# Editing a nanobody against an actinomycete peptidoglycan-binding membrane protein

The target is a peptidoglycan-binding membrane protein from Actinomycetes, and the sequence used may be a single domain of it.

Target sequence: MLRRGSEGAEVVELELRLTQVGLYSRKAAGHYDEGVEDAVAAYQWQRGVQVAEHGVYDLVTRERLESETSQP

Starting nanobody (VHH): EVQLVESGGGVVQPGGSLRLSCAASGFTVSKAFLYWYRQAAGIERELIASIFRDGGTNYVDSVKGRFTISRDNSENTMYLQMNSLRAEDTGLYYCAAGLLEGGEYYEYWGQGTLVTVSS

Folding the sequences together gives this model.
Amino acid sequence: MLRRGSEGAEVVELELRLTQVGLYSRKAAGHYDEGVEDAVAAYQWQRGVQVAEHGVYDLVTRERLESETSQP
Amino acid sequence: EVQLVESGGGVVQPGGSLRLSCAASGFTVSKAFLYWYRQAAGIERELIASIFRDGGTNYVDSVKGRFTISRDNSENTMYLQMNSLRAEDTGLYYCAAGLLEGGEYYEYWGQGTLVTVSS
Repeated sequence: MLRRGSEGAEVVELELRLTQVGLYSRKAAGHYDEGVEDAVAAYQWQRGVQVAEHGVYDLVTRERLESETSQP
Repeated sequence: EVQLVESGGGVVQPGGSLRLSCAASGFTVSKAFLYWYRQAAGIERELIASIFRDGGTNYVDSVKGRFTISRDNSENTMYLQMNSLRAEDTGLYYCAAGLLEGGEYYEYWGQGTLVTVSS
């Protein structure tokens, strides 16, 4: 689970996968900031992902995003 | 009441330019994730550009380098500058806003403005 304030390699991977689905184009700096939160929320809405908190990269969201993207 | 009103659509020749406006009321544009969608006849609506709350931007490859999304917080308005227009850019253009408050995501849509690129 990643959320606002998370940092590191898992955030870089998230940023790169969001780039693959066209919801992110900034450098993948490995910081879960407002831009990452916005992109995750948009993804969840566009795919109809049922989540407890929008903008939080939970297991359900991760499984869906990984199913349609390539490991960066 | 949240409202989004698009304007600036019209008929233009290939290679031409248009600037779309999306006037917002009921929320502050700097607090929202803002985006433009377009819909060509017989095709599902597609996201083409977005601007994040922190001002970062995103574009799909087909418009990158030709379209620029921006916002003016003093006017509470989002814009889409479209340059080097092509026939395939023809469609109905929607602005949309996502508001994330208290863990809830609310999305609002405008009515759309028609852009026709024809020779």

The site centres on a helical stretch of the target, running from acidic E34, E37 and D38 past small A41 and A42 to W45 and Q46. It is flanked by target loops that include G22 to R26 and H54. Numbering is sequential along each chain and follows no antibody scheme.

All structures and binding outcomes here are computed predictions, and none is measured. Each round edits the best design so far, called the parent, and is compared with it.

## Round 1: E107K

Binder E107, in CDR3, lies against target W45 and hydrogen-bonds to it. With lysine in its place, predicted binding is weaker. The variant cannot be placed reliably on the target. One possible cost is that lysine cannot accept a hydrogen bond from the tryptophan ring.

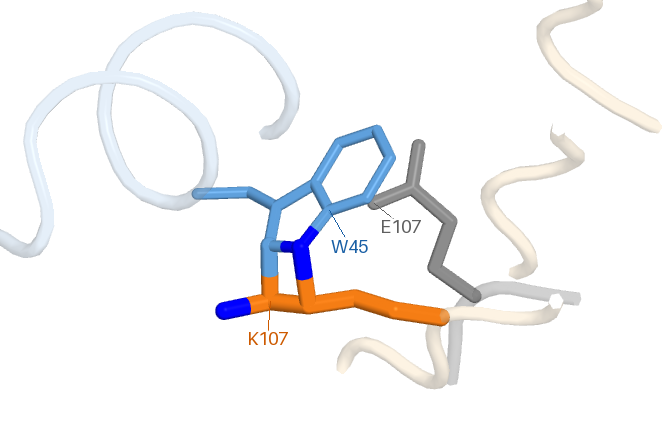
E107K beside target W45, with the old side chain in gray, the new one in orange and target residues in blue. In every panel, a dashed line is a polar contact in that particular model; some don't hold up in repeat predictions, and the text doesn't count them.

## Round 2: E107L

The same glutamate, bonded to target W45, becomes leucine. This variant also scores below the parent. Its binding mode is uncertain, but a hydrophobic side chain apparently does not make up for the polar contact.

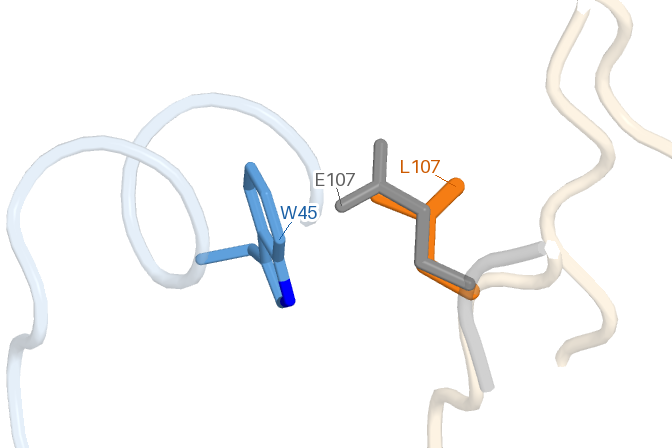
E107L beside target W45.

## Round 3: N58Y

Tyrosine replaces CDR2 residue N58, which hydrogen-bonds to the target backbone at G22, Y24 and S25 and to the S25 side chain, and also touches L23. The edit is predicted to weaken binding. No dependable complex emerges; a large ring probably cannot reproduce the small amide's close fit to this loop.

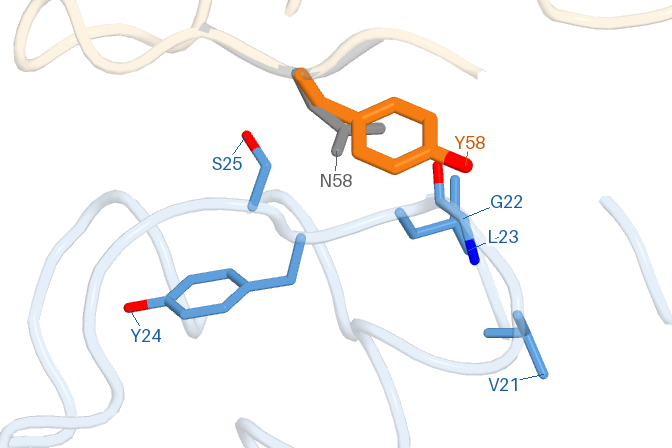
N58Y laid onto the parent's pose, with target residues V21 to S25.

## Round 4: Y105D

In CDR3, Y105 rests against target A41, W45 and H54. Changing it to aspartate is predicted to strengthen binding, and the variant becomes the parent.

D105 still touches W45 and H54, and adds hydrogen bonds to the H54 backbone and side chain, which may explain the gain. Elsewhere, binder F33 reaches target A41 and W45, and binder L47 meets target Q46. In exchange, binder Y37 loses its bond to Q46, and binder F52 leaves target Y24 and R26.

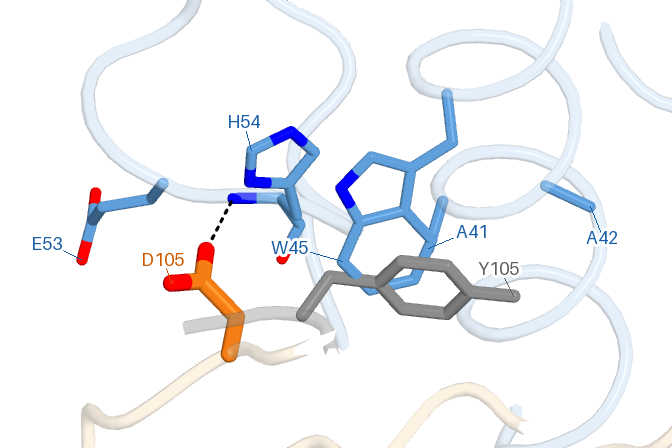
Y105D with target A41, W45 and H54.

## Round 5: N58Y

Tyrosine is tried at binder position 58 in the new parent, where asparagine touches target L23 and hydrogen-bonds to Y24 and S25. Predicted binding is again weaker. Y58 contacts target G22 and L23 and bonds to Q46, but the bonds to the loop disappear, including one from binder T57 to S25. The loop bonds seem to be worth more than the new contact.

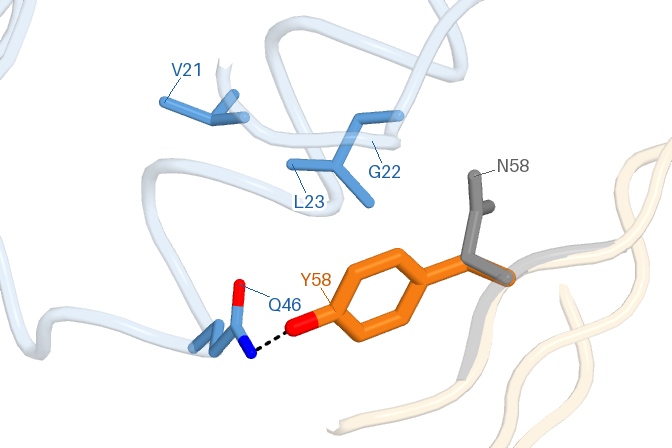
N58Y with the parent laid onto the new pose, near target G22, L23 and Q46.

## Round 6: F52T

CDR2 residue F52, which covers target G35, D38 and A39, becomes threonine. The result is expected to be a weaker binder. T52 keeps G35 and D38 but no longer reaches A39, suggesting that the larger ring better fills the space over these small helix residues.

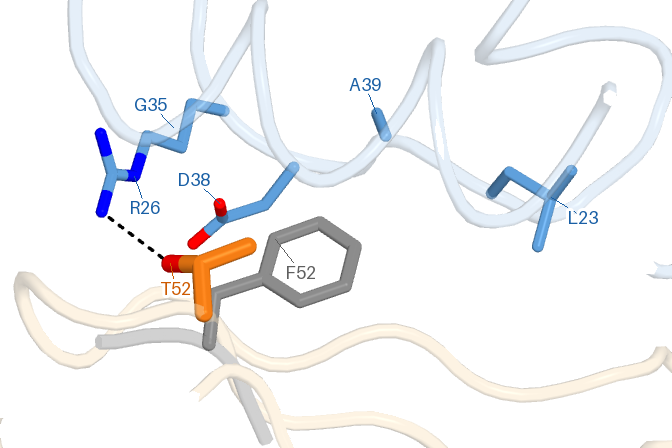
F52T with target G35, D38 and A39.

## Round 7: L100E

Glutamate replaces L100, a CDR3 residue in contact with target E37, A41, W45 and H54. Predicted binding is much weaker, and the complex cannot be modelled with confidence. The edit likely removes useful nonpolar contact while bringing a negative charge close to E37.

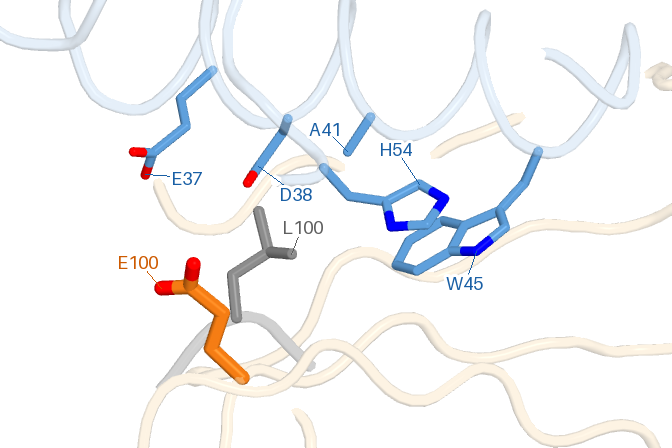
L100E laid onto the parent's pose, with target E37, A41, W45 and H54.

## Round 8: E107L

Leucine is tried again at binder E107, which in this parent touches target W45 without a hydrogen bond. The variant scores below the parent and has no reliable placement. Loss of that bond therefore cannot be the whole explanation for leucine's showing here.

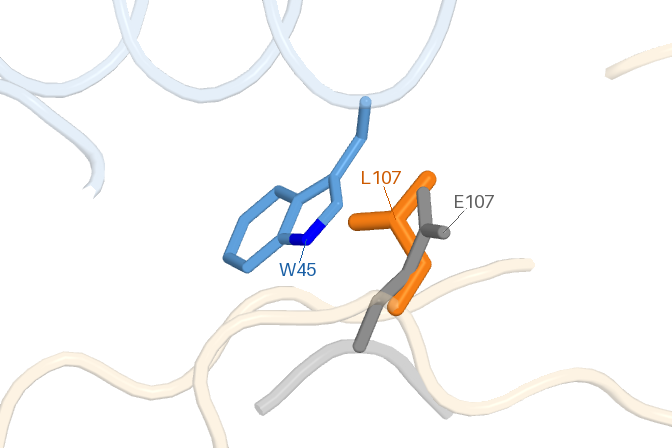
E107L laid onto the parent's pose, beside target W45.

## Round 9: F33K

F33, in CDR1, spans target D38, A41, A42 and W45. Lysine at this position is predicted to weaken binding greatly. No trustworthy structure results. Although D38 offers an opposite charge, the rest of the patch is largely nonpolar and may not tolerate a buried lysine.

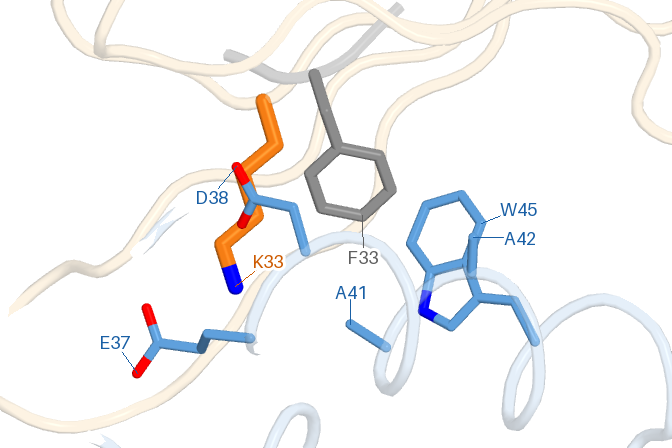
F33K with target D38, A41, A42 and W45.

## Round 10: F33I

The same phenylalanine, lying across the target helix from D38 to W45, becomes isoleucine. Predicted binding is stronger, and F33I is carried forward. I33 touches only D38, while binder Y35 gains contact with target A42. A smaller side chain that remains hydrophobic may let its neighbour settle against the helix.

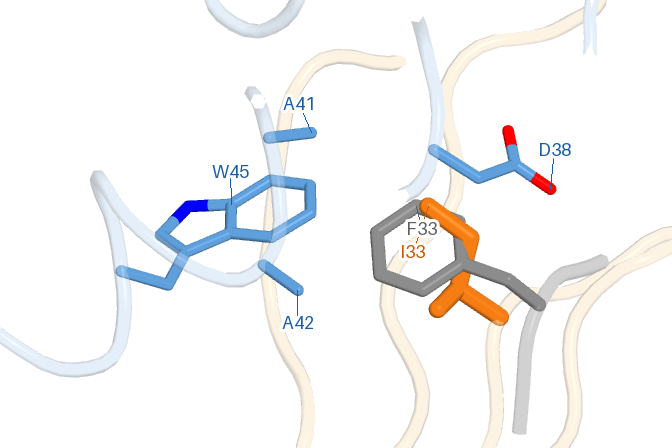
F33I with target D38, A41, A42 and W45.

## Round 11: S50M

Methionine replaces CDR2 residue S50, which only grazes target L23. The variant scores far below the parent.

M50 contacts target L23 and A42, and binder Y35 reaches target W45. Binder N58 trades its bond to the target Y24 backbone for one to G22. These contacts do not explain so large a drop, though crowding beside the loop is possible.

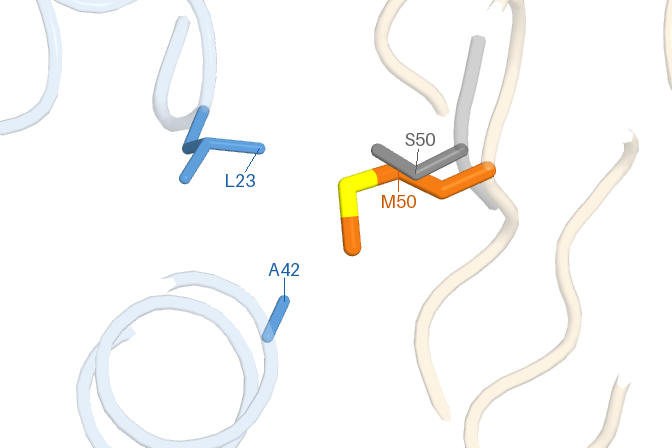
S50M with target L23 and A42.

## Round 12: G98W/L100Q

Two CDR3 residues change together: G98, which just brushes target W45, and L100, which contacts target E37, A41, W45 and H54. The double variant is expected to be a much weaker binder, and its position on the target is unresolved. Tryptophan may be too bulky, or glutamine too polar to stand in for leucine; the effects cannot be separated.

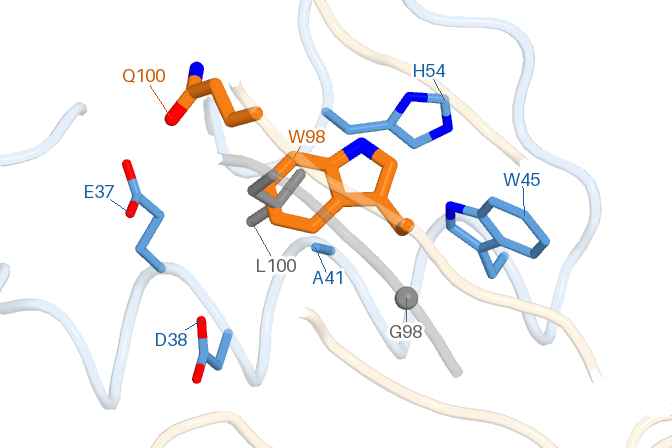
G98W/L100Q with target E37, A41, W45 and H54.

## Round 13: N58E

Binder N58, now touching target L23 and hydrogen-bonding to Y24 and S25, becomes glutamate. This variant scores above the parent and replaces it.

E58 lies along L23, Y24 and S25 and keeps the bonds to the S25 backbone and side chain. Binder F52 gains target G35, while binder T57 loses its bond to S25 and binder L100 leaves target A41. Unlike tyrosine, glutamate appears able to follow the loop while still accepting its hydrogen bonds.

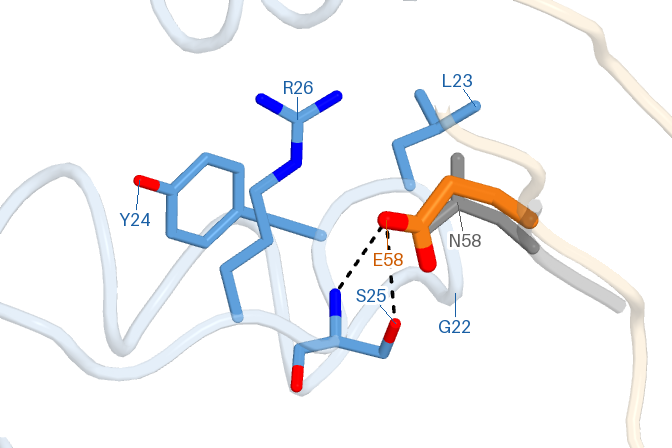
N58E with target residues G22 to R26.

## Round 14: G98H/E107K

In CDR3, histidine replaces G98, at the edge of contact with target W45, and lysine replaces E107, which rests on that ring. Together they are predicted to strengthen binding, and both are kept.

H98 contacts target A41, W45 and H54, and K107 stays against W45. Binder Y35 also reaches W45, and binder Y37 bonds to W45 and Q46. Binder L100 loses W45, F52 loses target G35, and D105 loses its bond to the H54 backbone. Closer enclosure of W45 may drive the gain. Neither edit can take sole credit, since E107K alone, which lowers predicted binding in round 1, is not tested in this parent.

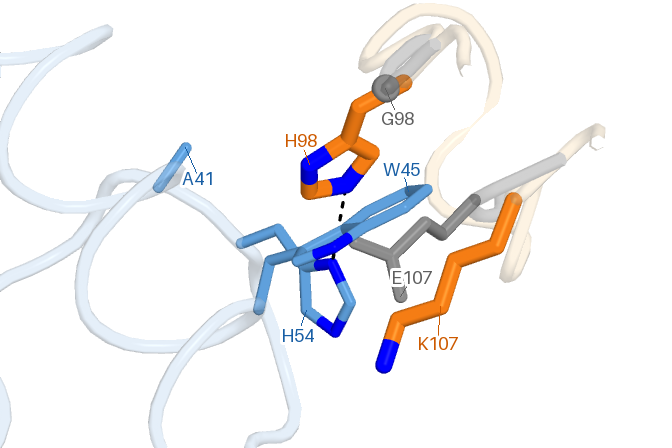
G98H/E107K with target A41, W45 and H54.

## Round 15: H98S

Binder H98, touching target A41, W45 and H54, is reduced to serine. Predicted binding is stronger, making this the new parent. S98 touches only W45, and binder Y37 loses its bond to that residue, but the backbone of binder G103 now hydrogen-bonds to the H54 backbone and side chain. A small residue plausibly gives CDR3 room to close on H54.

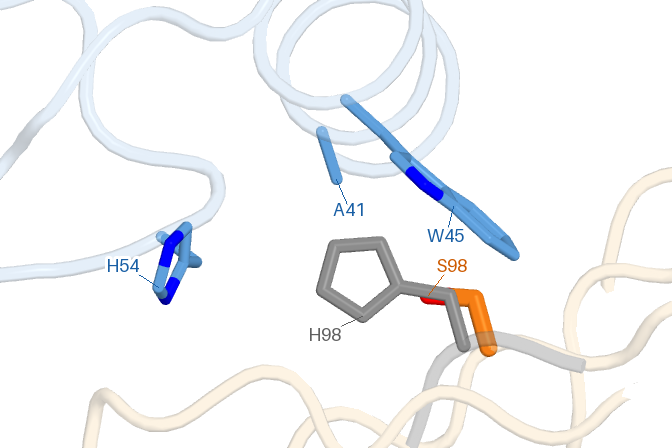
H98S with target A41, W45 and H54.

## Round 16: K107L

Leucine replaces binder K107, which lies against target W45. The variant is expected to be a weaker binder. L107 still touches W45, but binder Y35 and A96 no longer do. At target H54, binder G103 loses its backbone pairing, although L100 and D105 gain contacts. Leucine seems to disturb the arrangement around W45, and it has now fallen short of both charged residues tried here.

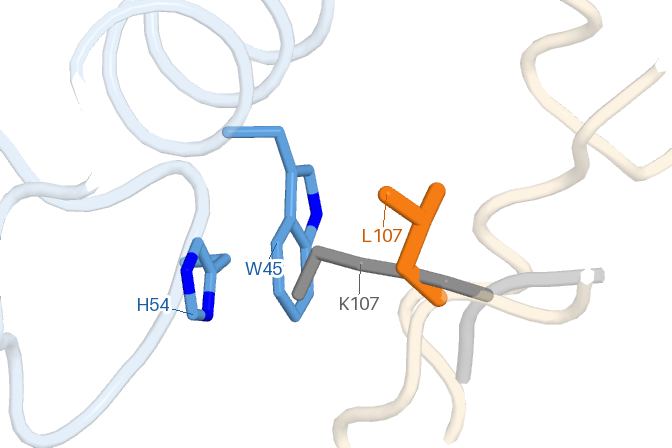
K107L with target W45 and H54.

## Round 17: S98Y/K107L

Binder S98 and K107, both in contact with target W45, become tyrosine and leucine. The pair scores far below the parent and yields no reliable complex. The drop exceeds that for K107L alone, suggesting that tyrosine adds a cost of its own, probably through its bulk.

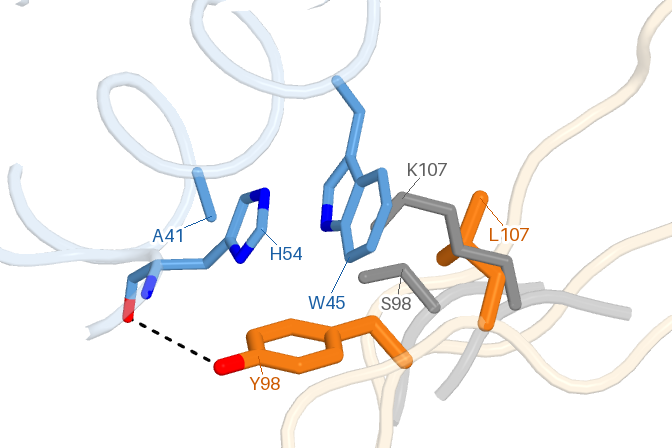
S98Y/K107L with target A41, W45 and H54.

## Final design: F33I/N58E/G98S/Y105D/E107K

The best design is the one from round 15. It scores far above the starting nanobody, and its interface is predicted with confidence.

Final sequence: EVQLVESGGGVVQPGGSLRLSCAASGFTVSKAILYWYRQAAGIERELIASIFRDGGTEYVDSVKGRFTISRDNSENTMYLQMNSLRAEDTGLYYCAASLLEGGEDYKYWGQGTLVTVSS

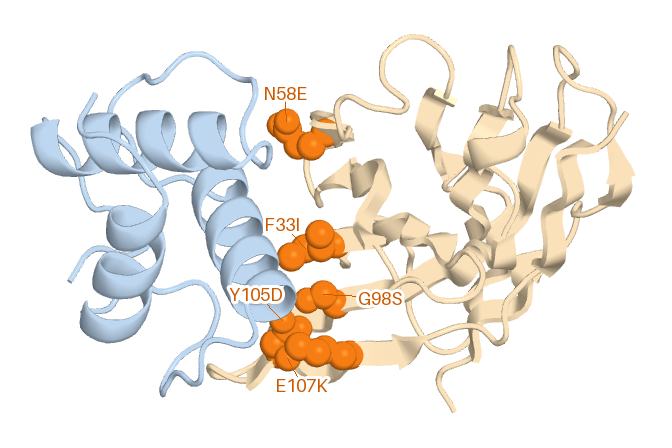
The final complex, with the target in pale blue, the binder in pale orange and side chains that differ from the start as orange spheres.

## What this target wants from a binder

The predictions favor a binder that surrounds target W45 while holding both flanking loops. Binder Y35, A96, S98, K107 and W109 gather around W45, and framework residues Y37 and L47 meet target Q46. Binder R53 forms salt bridges with target E34, E37 and D38, and binder D54 pairs with target R26, though no edit tests these pairings.

Along the helix, the models favor hydrophobic binder residues: isoleucine over phenylalanine at 33, phenylalanine at 52 and leucine at 100. At the loops they favor polar groups, with glutamate at 58 bonding to target S25, and aspartate at 105 joining the G103 backbone against target H54. Serine is preferred over histidine at 98. Lysine at 107 belongs to the best combination, but its value appears to depend on its neighbours.

The predictions argue against lysine at 33, glutamate at 100, threonine at 52 and leucine at 107. They also disfavor added bulk in the form of methionine at 50, tyrosine at 58 and probably tyrosine or tryptophan at 98. More contact at one position is an unreliable guide: at 33 and 98, a side chain that touches less of the target improves predicted binding while its neighbours gain contacts.